# Supplementary Note: Substitutions in a Nanobody Interface with a Bacterial High-Potential Iron-Sulfur Protein

Target, a high-potential iron-sulfur protein from bacteria: MTDETSRRNVLRAGLGMLAGALIPARALAQQKIAQKLVQYQEKPKGPQECDNCLHFVPPASCKMVDGKINPKGWCQLYAPKPKS
Binder, the starting nanobody: QVQLQESGGGLVQAGGSLRLSCAASGGVSSILLAAWFRQAPGKAREFAAGILGSEGYTDYEDSVKGRFTISRDNAKNTMYLQMNSLKPEDTAVYYCAAVTRTYDYYYGGYVHEMYWGKGTQVTVSS

Modelled complex:
Amino acid sequence: MTDETSRRNVLRAGLGMLAGALIPARALAQQKIAQKLVQYQEKPKGPQECDNCLHFVPPASCKMVDGKINPKGWCQLYAPKPKS
Amino acid sequence: QVQLQESGGGLVQAGGSLRLSCAASGGVSSILLAAWFRQAPGKAREFAAGILGSEGYTDYEDSVKGRFTISRDNAKNTMYLQMNSLKPEDTAVYYCAAVTRTYDYYYGGYVHEMYWGKGTQVTVSS
Repeated sequence: MTDETSRRNVLRAGLGMLAGALIPARALAQQKIAQKLVQYQEKPKGPQECDNCLHFVPPASCKMVDGKINPKGWCQLYAPKPKS
Repeated sequence: QVQLQESGGGLVQAGGSLRLSCAASGGVSSILLAAWFRQAPGKAREFAAGILGSEGYTDYEDSVKGRFTISRDNAKNTMYLQMNSLKPEDTAVYYCAAVTRTYDYYYGGYVHEMYWGKGTQVTVSS
């Protein structure tokens, strides 16, 4: 049970310093949040949409939310990509 | 780090009620949403109920709608699941989950993380 709560919080950049850790990444990736829970919608909310969200994985997926994702969609876990 | 601990599970007869609790500790001010998932024997873990903290929006899986009520007590950092009119099909391990949102200055943006409790067994007998 402790393995489910350990250091699974750095999906965006976890490959570097965590490469030597034996964390079961596959189990962590399969525990995505249901679209209903986060009020996913297939249209943007103002300027916010999945294709400009930190969690978006082209062409139609999300690192955090389960299922197929419309690039023009939105959900309550929206986070803007960092500025360059 | 957020830590989650469930309690309130047990054995109950069909038609009965239970209230589950999920106490949060650690970086609790960053919790954006909380949810209950459940895993019946031989099945995948599935969403049952959730509450989105900033707006108080709640959502439920269709099979529990009208019977289960999720709530939060922010002063105690505790989420509850009131389960009424329980059916044998509700038998499962119930997991508390929380999603945090924090700003990460190294990456220059927000990050979201999901934390899980250890689970509490609910068994509904006929």

## The target site

High-potential iron-sulfur proteins are small electron carriers. The structures and the binding effects in this note are all computed; none has been measured. Numbering runs sequentially along each chain and does not follow an antibody scheme.

The target's site combines a helical stretch (Lys36, Leu37, Val38) with loops that include Gln31, Ile33, Gln39, Leu54, His55, Met64, Gln76 to Pro80 and Pro82. It is largely nonpolar, with a positive charge at Lys36. In the starting model, binder Leu33 (CDR1) and Phe47 (framework) pack on target Leu37, while binder Leu52 (CDR2) packs on target Gln76. Binder Asp59 and Tyr57 (CDR2) lie against target Lys36 and Gln39, respectively. In CDR3, binder His112 contacts target His55, Met64 and Leu77. Each design below is compared with the running best, which at first is this nanobody.

## CDR1 and CDR2 around Leu37 and Lys36

L33V/A35M/Y115F outperforms the starting nanobody in silico and becomes the running best. Binder Val33 keeps target Leu37 and adds Leu77. Met35 packs on target Ile33 and Leu37, where Ala35 only grazed Leu37. Phe115, like Tyr115, has no steady target contact. The pose shifts, and binder Glu55 gains hydrogen bonds to target Gln39 and Gln76. Met35's longer nonpolar side chain probably suits this greasy patch, but the substitutions are not separated.

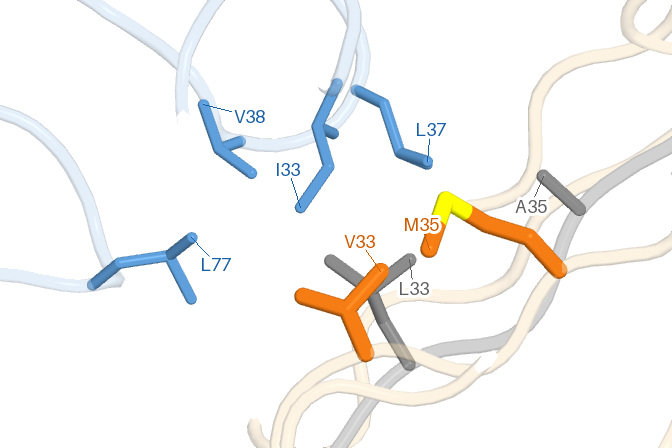
Close-up of L33V and A35M beside target Ile33, Leu37, Val38 and Leu77, with the old side chains gray, the new ones orange and the target's residues blue. Only one of the repeated predictions is pictured each time, with dashes for its possible hydrogen bonds; the text goes by what most predictions agree on, which may be fewer bonds.

V33M/G50W/L52R is predicted to be strongly deleterious, and the running best stands. In that design, binder Val33 packs on target Leu37 and Leu77, Leu52 packs on Gln39 and Gln76, and Gly50 sits close to Leu37. The variant yields no trustworthy pose, so its contacts cannot be compared. Bulky Trp50 and charged Arg52 may both be hard to accommodate here.

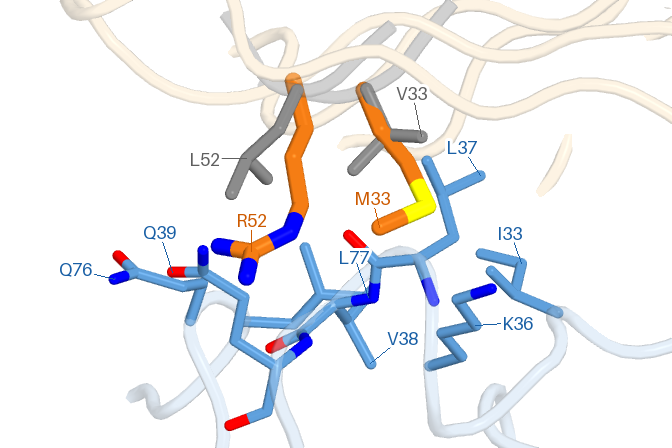
Close-up of V33M and L52R, the variant laid onto the earlier design's pose, with target Ile33, Lys36, Leu37, Val38, Gln39, Gln76 and Leu77.

With V33I/E55D/D59Q/Y107G, computed binding goes down, and the design is set aside. Binder Ile33 still packs on target Leu37 and Leu77. Asp55, however, loses Glu55's hydrogen bonds to target Gln39 and Gln76, Gln59 loses Asp59's salt bridge with Lys36, and Gly107 merely brushes Pro82. New contacts from binder Tyr57 to target Gln39 and from His112 to His55 do not make up the difference. Loss of the negative charge facing Lys36 is one plausible contributor.

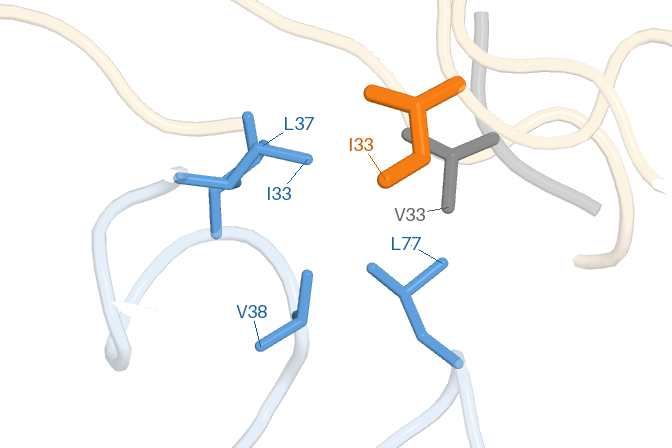
Close-up of V33I beside target Ile33, Leu37, Val38 and Leu77.

V33P/D59N/Y107F also underperforms the running best, which is kept. Binder Pro33 and Asn59 make only glancing contact with the target, and Phe107 loses Pro82. As the pose shifts, binder Glu55 gives up its hydrogen bonds and Tyr57 its packing on target Lys36. Neutral Asn59 cannot form Asp59's salt bridge, though the combined change leaves its share of the loss unknown.

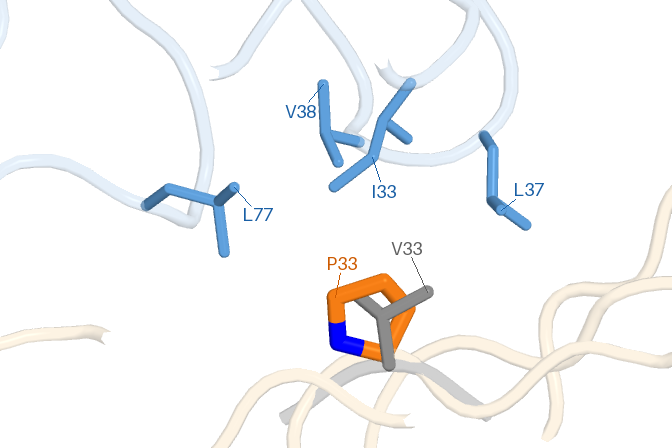
Close-up of V33P, the old binder laid onto the new pose, with target Ile33, Leu37, Val38 and Leu77.

## CDR3 beside Pro82

Y107R, made alone, is predicted to be neutral, and the running best is unchanged. Binder Arg107 packs on target Pro82 just as Tyr107 does. The long aliphatic part of arginine can plausibly stand in for the tyrosine ring at this contact.

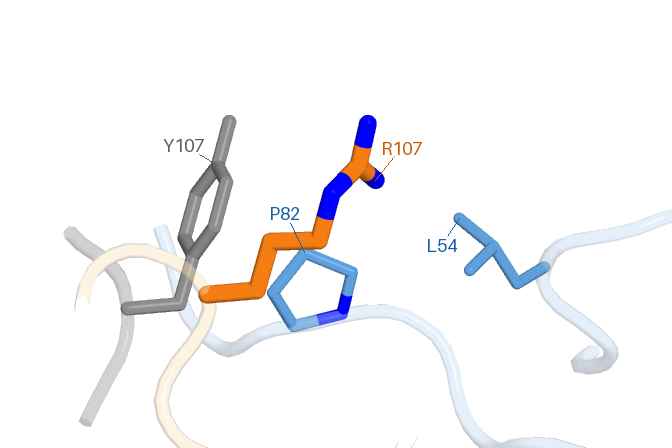
Close-up of Y107R beside target Leu54 and Pro82.

G109V, again a single substitution, leaves predicted affinity essentially where it was and is not carried forward. Binder Gly109 has no steady target contact, whereas Val109 packs on target Pro82. Meanwhile binder His112 loses its packing on target Ala79, which may offset the gain.

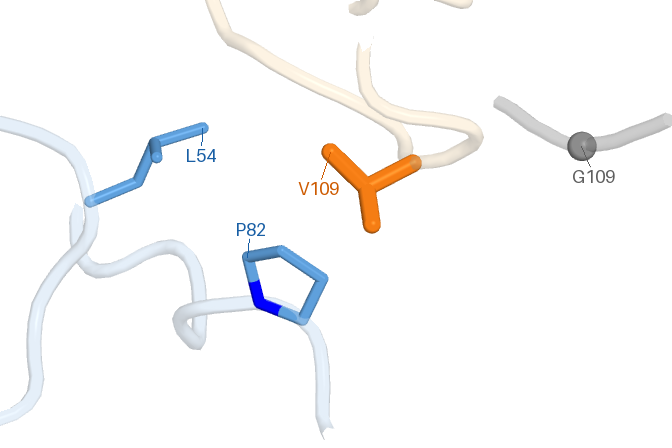
Close-up of G109V, the old binder laid onto the new pose, with target Leu54 and Pro82.

## The CDR1 and CDR2 floor

M35Q/I51L/E55G/D59W is predicted to bind far less well than the running best, which remains in place. It replaces binder Met35, which packs on target Ile33 and Leu37, and removes the polar groups of Glu55 and Asp59 that face Gln39, Gln76 and Lys36. No reliable pose emerges. Polar Gln35 in a nonpolar patch and the missing charge at position 59 are both reasonable suspects, but neither is isolated.

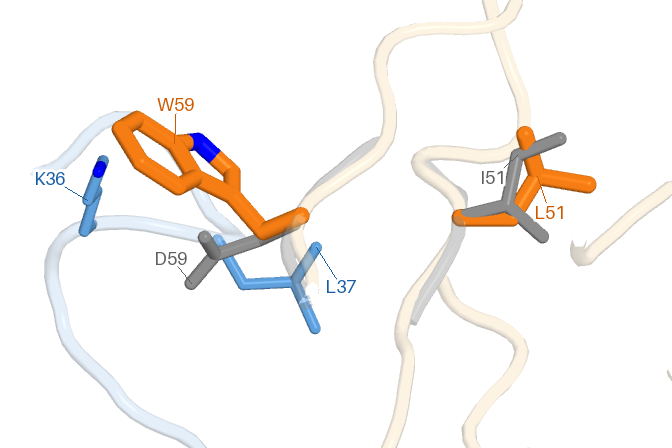
Close-up of D59W and I51L, the variant laid onto the earlier design's pose, with target Lys36 and Leu37.

For M35I/I51M/L52H/D59E, predicted affinity again decreases sharply, and nothing is carried forward. Ile35 stays nonpolar and Glu59 stays negative, while His52 puts a polar ring where binder Leu52 packs on target Gln39 and Gln76. The model is too uncertain to show which contacts fail, so the cause stays open.

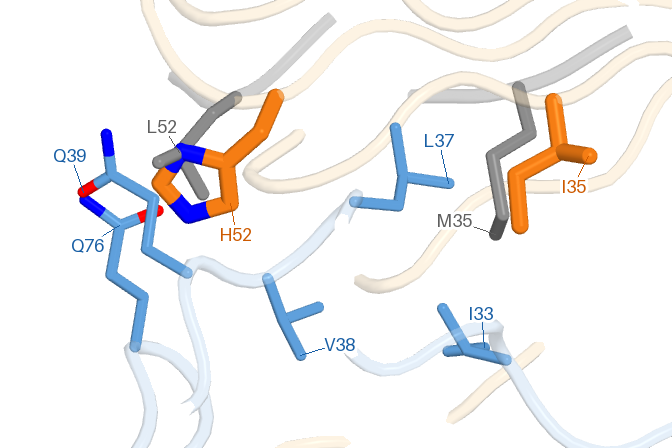
Close-up of L52H and M35I beside target Ile33, Leu37, Val38, Gln39 and Gln76.

## CDR3 along Leu54 and His55

V33L/Y107R/V111P/H112Y raises computed binding and becomes the running best. Binder Leu33 packs on target Ile33 and Leu37, giving up Leu77. Pro111 gains target Leu54, and Tyr112 packs on His55 and Leu77 while its backbone hydrogen-bonds to His55. Binder Arg101 also gains a hydrogen bond to the backbone of target Tyr78. Arg107 fares less well, leaving Pro82 and sitting near the like charge of target Lys63. The added nonpolar and aromatic contact probably helps, though the credit cannot be divided.

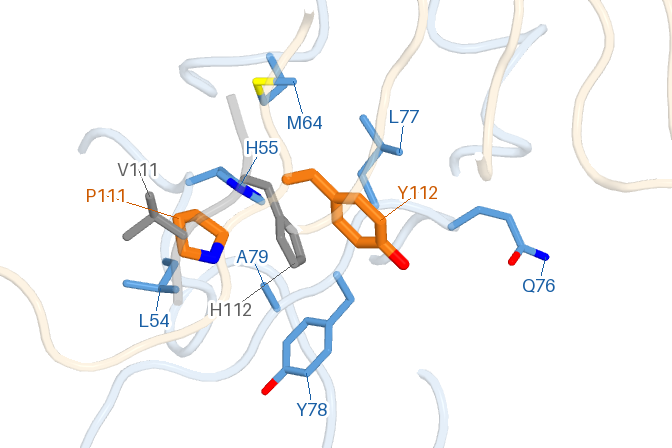
Close-up of H112Y and V111P beside target Leu54, His55, Met64, Gln76, Leu77, Tyr78 and Ala79.

## CDR1 and CDR2 against Ile33, Leu37 and Val38

L33K, a lone substitution, is strongly deleterious in silico; the running best is retained. Binder Leu33 packs on target Ile33 and Leu37, and with lysine in its place the pose is no longer dependable. A positive charge is likely a poor match for those nonpolar neighbors.

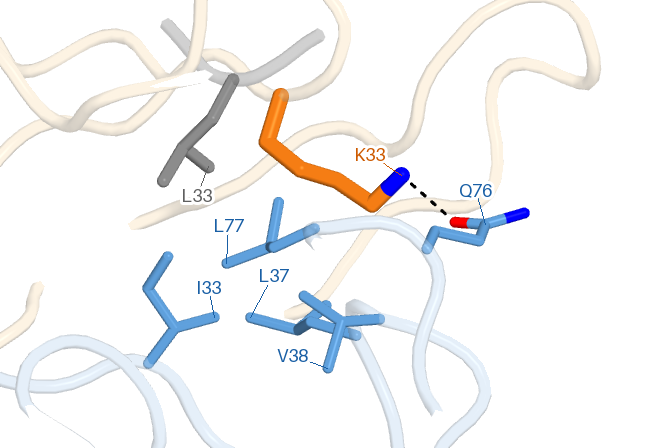
Close-up of L33K beside target Ile33, Leu37, Val38, Gln76 and Leu77.

L52W, also made alone, causes a large predicted loss and is dropped. Binder Leu52 packs on target Val38, Gln39 and Gln76; the tryptophan variant gives no dependable pose. Tryptophan is nonpolar too, so its size is the likelier problem.

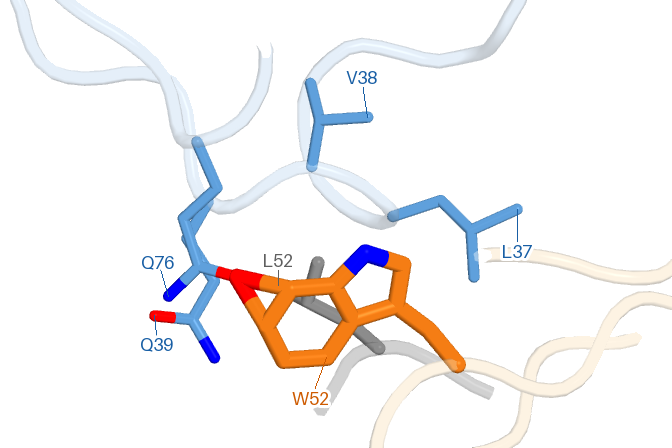
Close-up of L52W beside target Leu37, Val38, Gln39 and Gln76.

M35A, by itself, is far worse than the running best in the predictions, and Met35 stays. Binder Ala35 has no steady contact with target Ile33 or Leu37. Binder Leu33 also loses Ile33, and Arg101 its hydrogen bond to the backbone of target Tyr78. Alanine is probably too short to fill methionine's place.

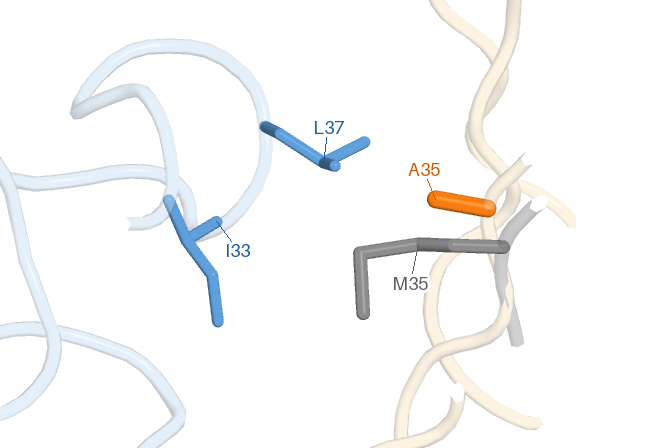
Close-up of M35A beside target Ile33 and Leu37.

L33D/M35I/G108S/Y112G is predicted to be deleterious, and the running best holds. The binder adopts a different pose: Asp33 hydrogen-bonds to target His55, and Ile35 packs on Met64 and Leu77. Gly112 makes no steady contact, losing Tyr112's packing on His55 and Leu77. The missing aromatic side chain may contribute, but the new pose blurs any comparison.

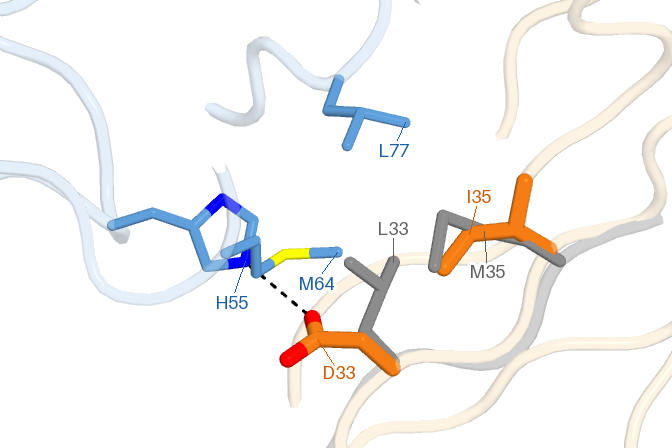
Close-up of L33D and M35I, the old binder laid onto the new pose, with target His55, Met64 and Leu77.

L52F, a single substitution, sharply lowers predicted affinity and goes no further. Binder Phe52 packs on target Leu37 and Gln76 but loses Leu52's contacts with Val38 and Gln39. The larger, flat ring seems a poorer fit than leucine, although the contacts alone hardly account for so large a drop.

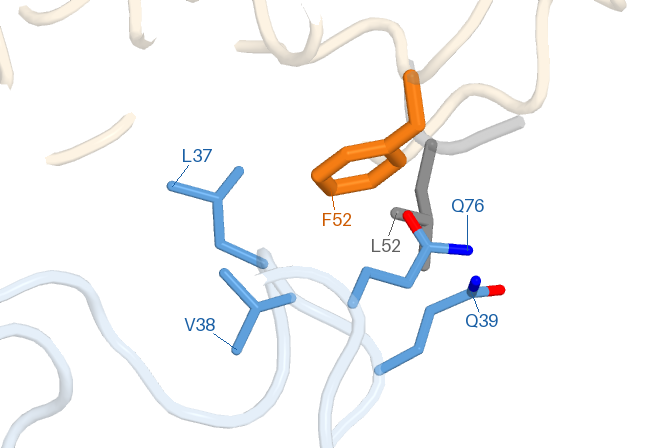
Close-up of L52F beside target Leu37, Val38, Gln39 and Gln76.

L52Y/D59N/Y110H/Y112V is another strongly deleterious combination in silico, and the running best persists. It alters binder Leu52, the Asp59 salt bridge with target Lys36, and Tyr112's contacts with His55 and Leu77. With no credible pose, the damage cannot be assigned; the loss of charge at position 59 is one possible factor.

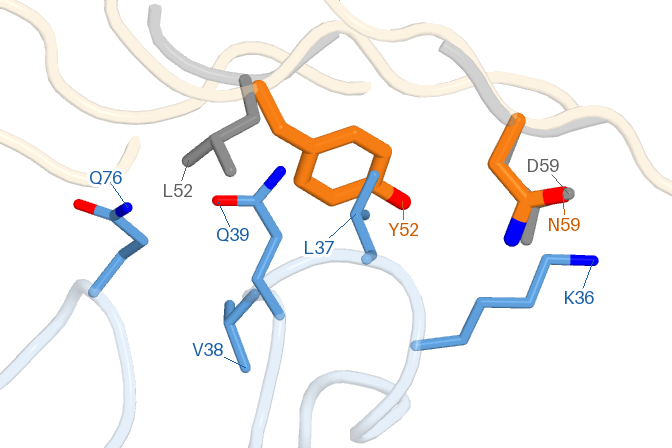
Close-up of L52Y and D59N, the variant laid onto the earlier design's pose, with target Lys36, Leu37, Val38, Gln39 and Gln76.

## CDR3 from Leu54 to Pro82

G109V, now tried alone on the newer running best, is predicted to be beneficial and is carried forward. Binder Gly109 only skims target Leu54 and Pro82, whereas Val109 packs on both. Valine supplies a nonpolar side chain that glycine lacks, which likely explains the gain.

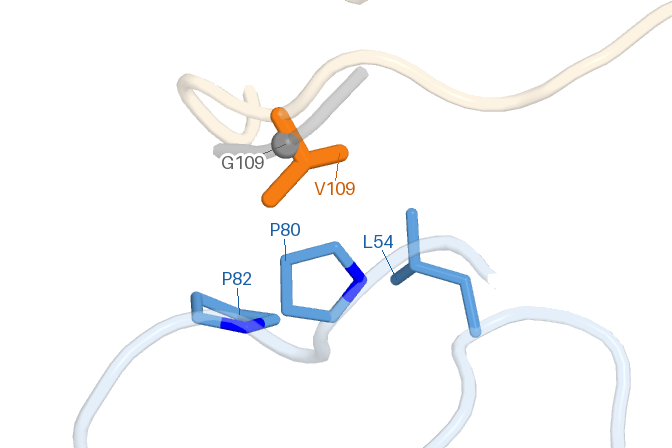
Close-up of G109V beside target Leu54, Pro80 and Pro82.

E55D/Y57R/Y112S falls far below the running best in computed binding and is rejected. Binder Arg57 leaves target Lys36 and Leu37 for Gln39. Ser112 loses the backbone hydrogen bond to target His55 and the packing on Met64 and Leu77, and Val109 loses Leu54 and Pro82. Small, polar Ser112 probably cannot replace tyrosine's broad contact, but its effect is not isolated.

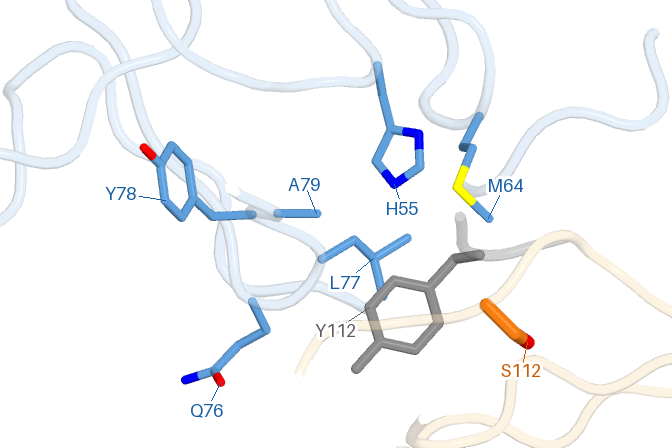
Close-up of Y112S beside target His55, Met64, Gln76, Leu77, Tyr78 and Ala79.

R107N, on its own, is predicted to be strongly deleterious, so Arg107 remains. Binder Arg107 only touches target Pro82 lightly, and Asn107 has no steady contact. Binder Arg101 also loses its hydrogen bond to the backbone of target Tyr78. Asparagine's shorter reach may matter, yet these changes do not fully explain the size of the drop.

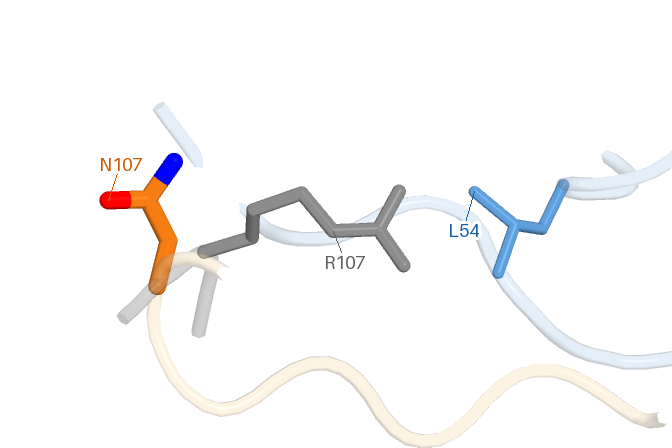
Close-up of R107N beside target Leu54.

L52P/V109I/Y112R/M114F greatly underperforms in silico, leaving the running best in place. Ile109 retains target Leu54 and Pro82, Phe114 adds Gln31 to Ile33, and Arg112 even gains hydrogen bonds to the backbone of Leu77 and Tyr78. Against this, binder Pro52 loses target Val38, Gln39 and Gln76, Met35 loses Ile33, and Arg101 loses Tyr78. Proline's smaller side chain may weaken the CDR2 contact, but no single cause is established.

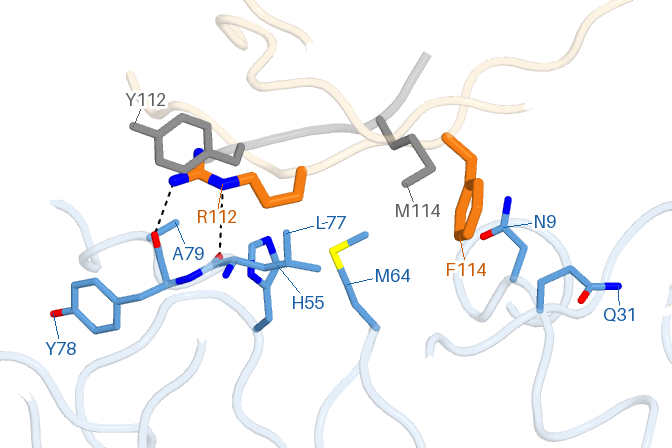
Close-up of Y112R and M114F beside target Asn9, Gln31, His55, Met64, Leu77, Tyr78 and Ala79.

## The final interface

The overall best is the design that gained G109V on the newer running best. It is predicted to bind far better than the starting nanobody, with moderate confidence in its modelled interface. Relative to the start it carries A35M/Y107R/G109V/V111P/H112Y/Y115F; position 33 has returned to leucine.

Final design: QVQLQESGGGLVQAGGSLRLSCAASGGVSSILLAMWFRQAPGKAREFAAGILGSEGYTDYEDSVKGRFTISRDNAKNTMYLQMNSLKPEDTAVYYCAAVTRTYDYYRGVYPYEMFWGKGTQVTVSS

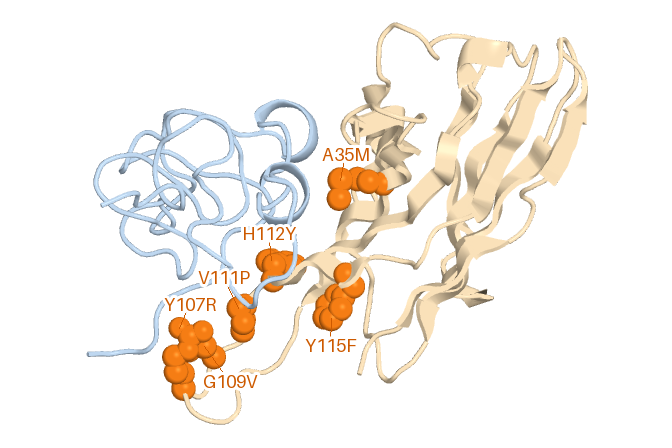
The whole final complex, with the target pale blue, the binder pale orange and the side chains that differ from the start shown as orange spheres.

## What this target wants from a binder

The predictions favor a nonpolar core against target Ile33, Leu37 and Val38. Binder position 35 wants methionine: cutting it to alanine alone is very costly. Position 52 wants leucine, since phenylalanine and tryptophan each fail alone, and every other replacement sits in a losing combination. Position 33 favors leucine or valine and should not be lysine; the other residues tried there failed only in company.

In CDR3, valine at position 109 is favored for packing on target Leu54 and Pro82, but its benefit depends on the surrounding design. Proline at 111 and tyrosine at 112 arrived together in an improved design, so their separate worth is unproven. Replacing Tyr112 accompanied losses every time, always alongside other substitutions. At position 107, arginine matched tyrosine in one background, while asparagine was poor in a later one.

Near target Lys36, keeping Asp59 is the cautious choice. Its salt bridge makes chemical sense, and no design that replaced it improved, but it was never tested alone. The clearest things to avoid are a positive charge at position 33, a shortened side chain at 35 and a bulky aromatic ring at 52.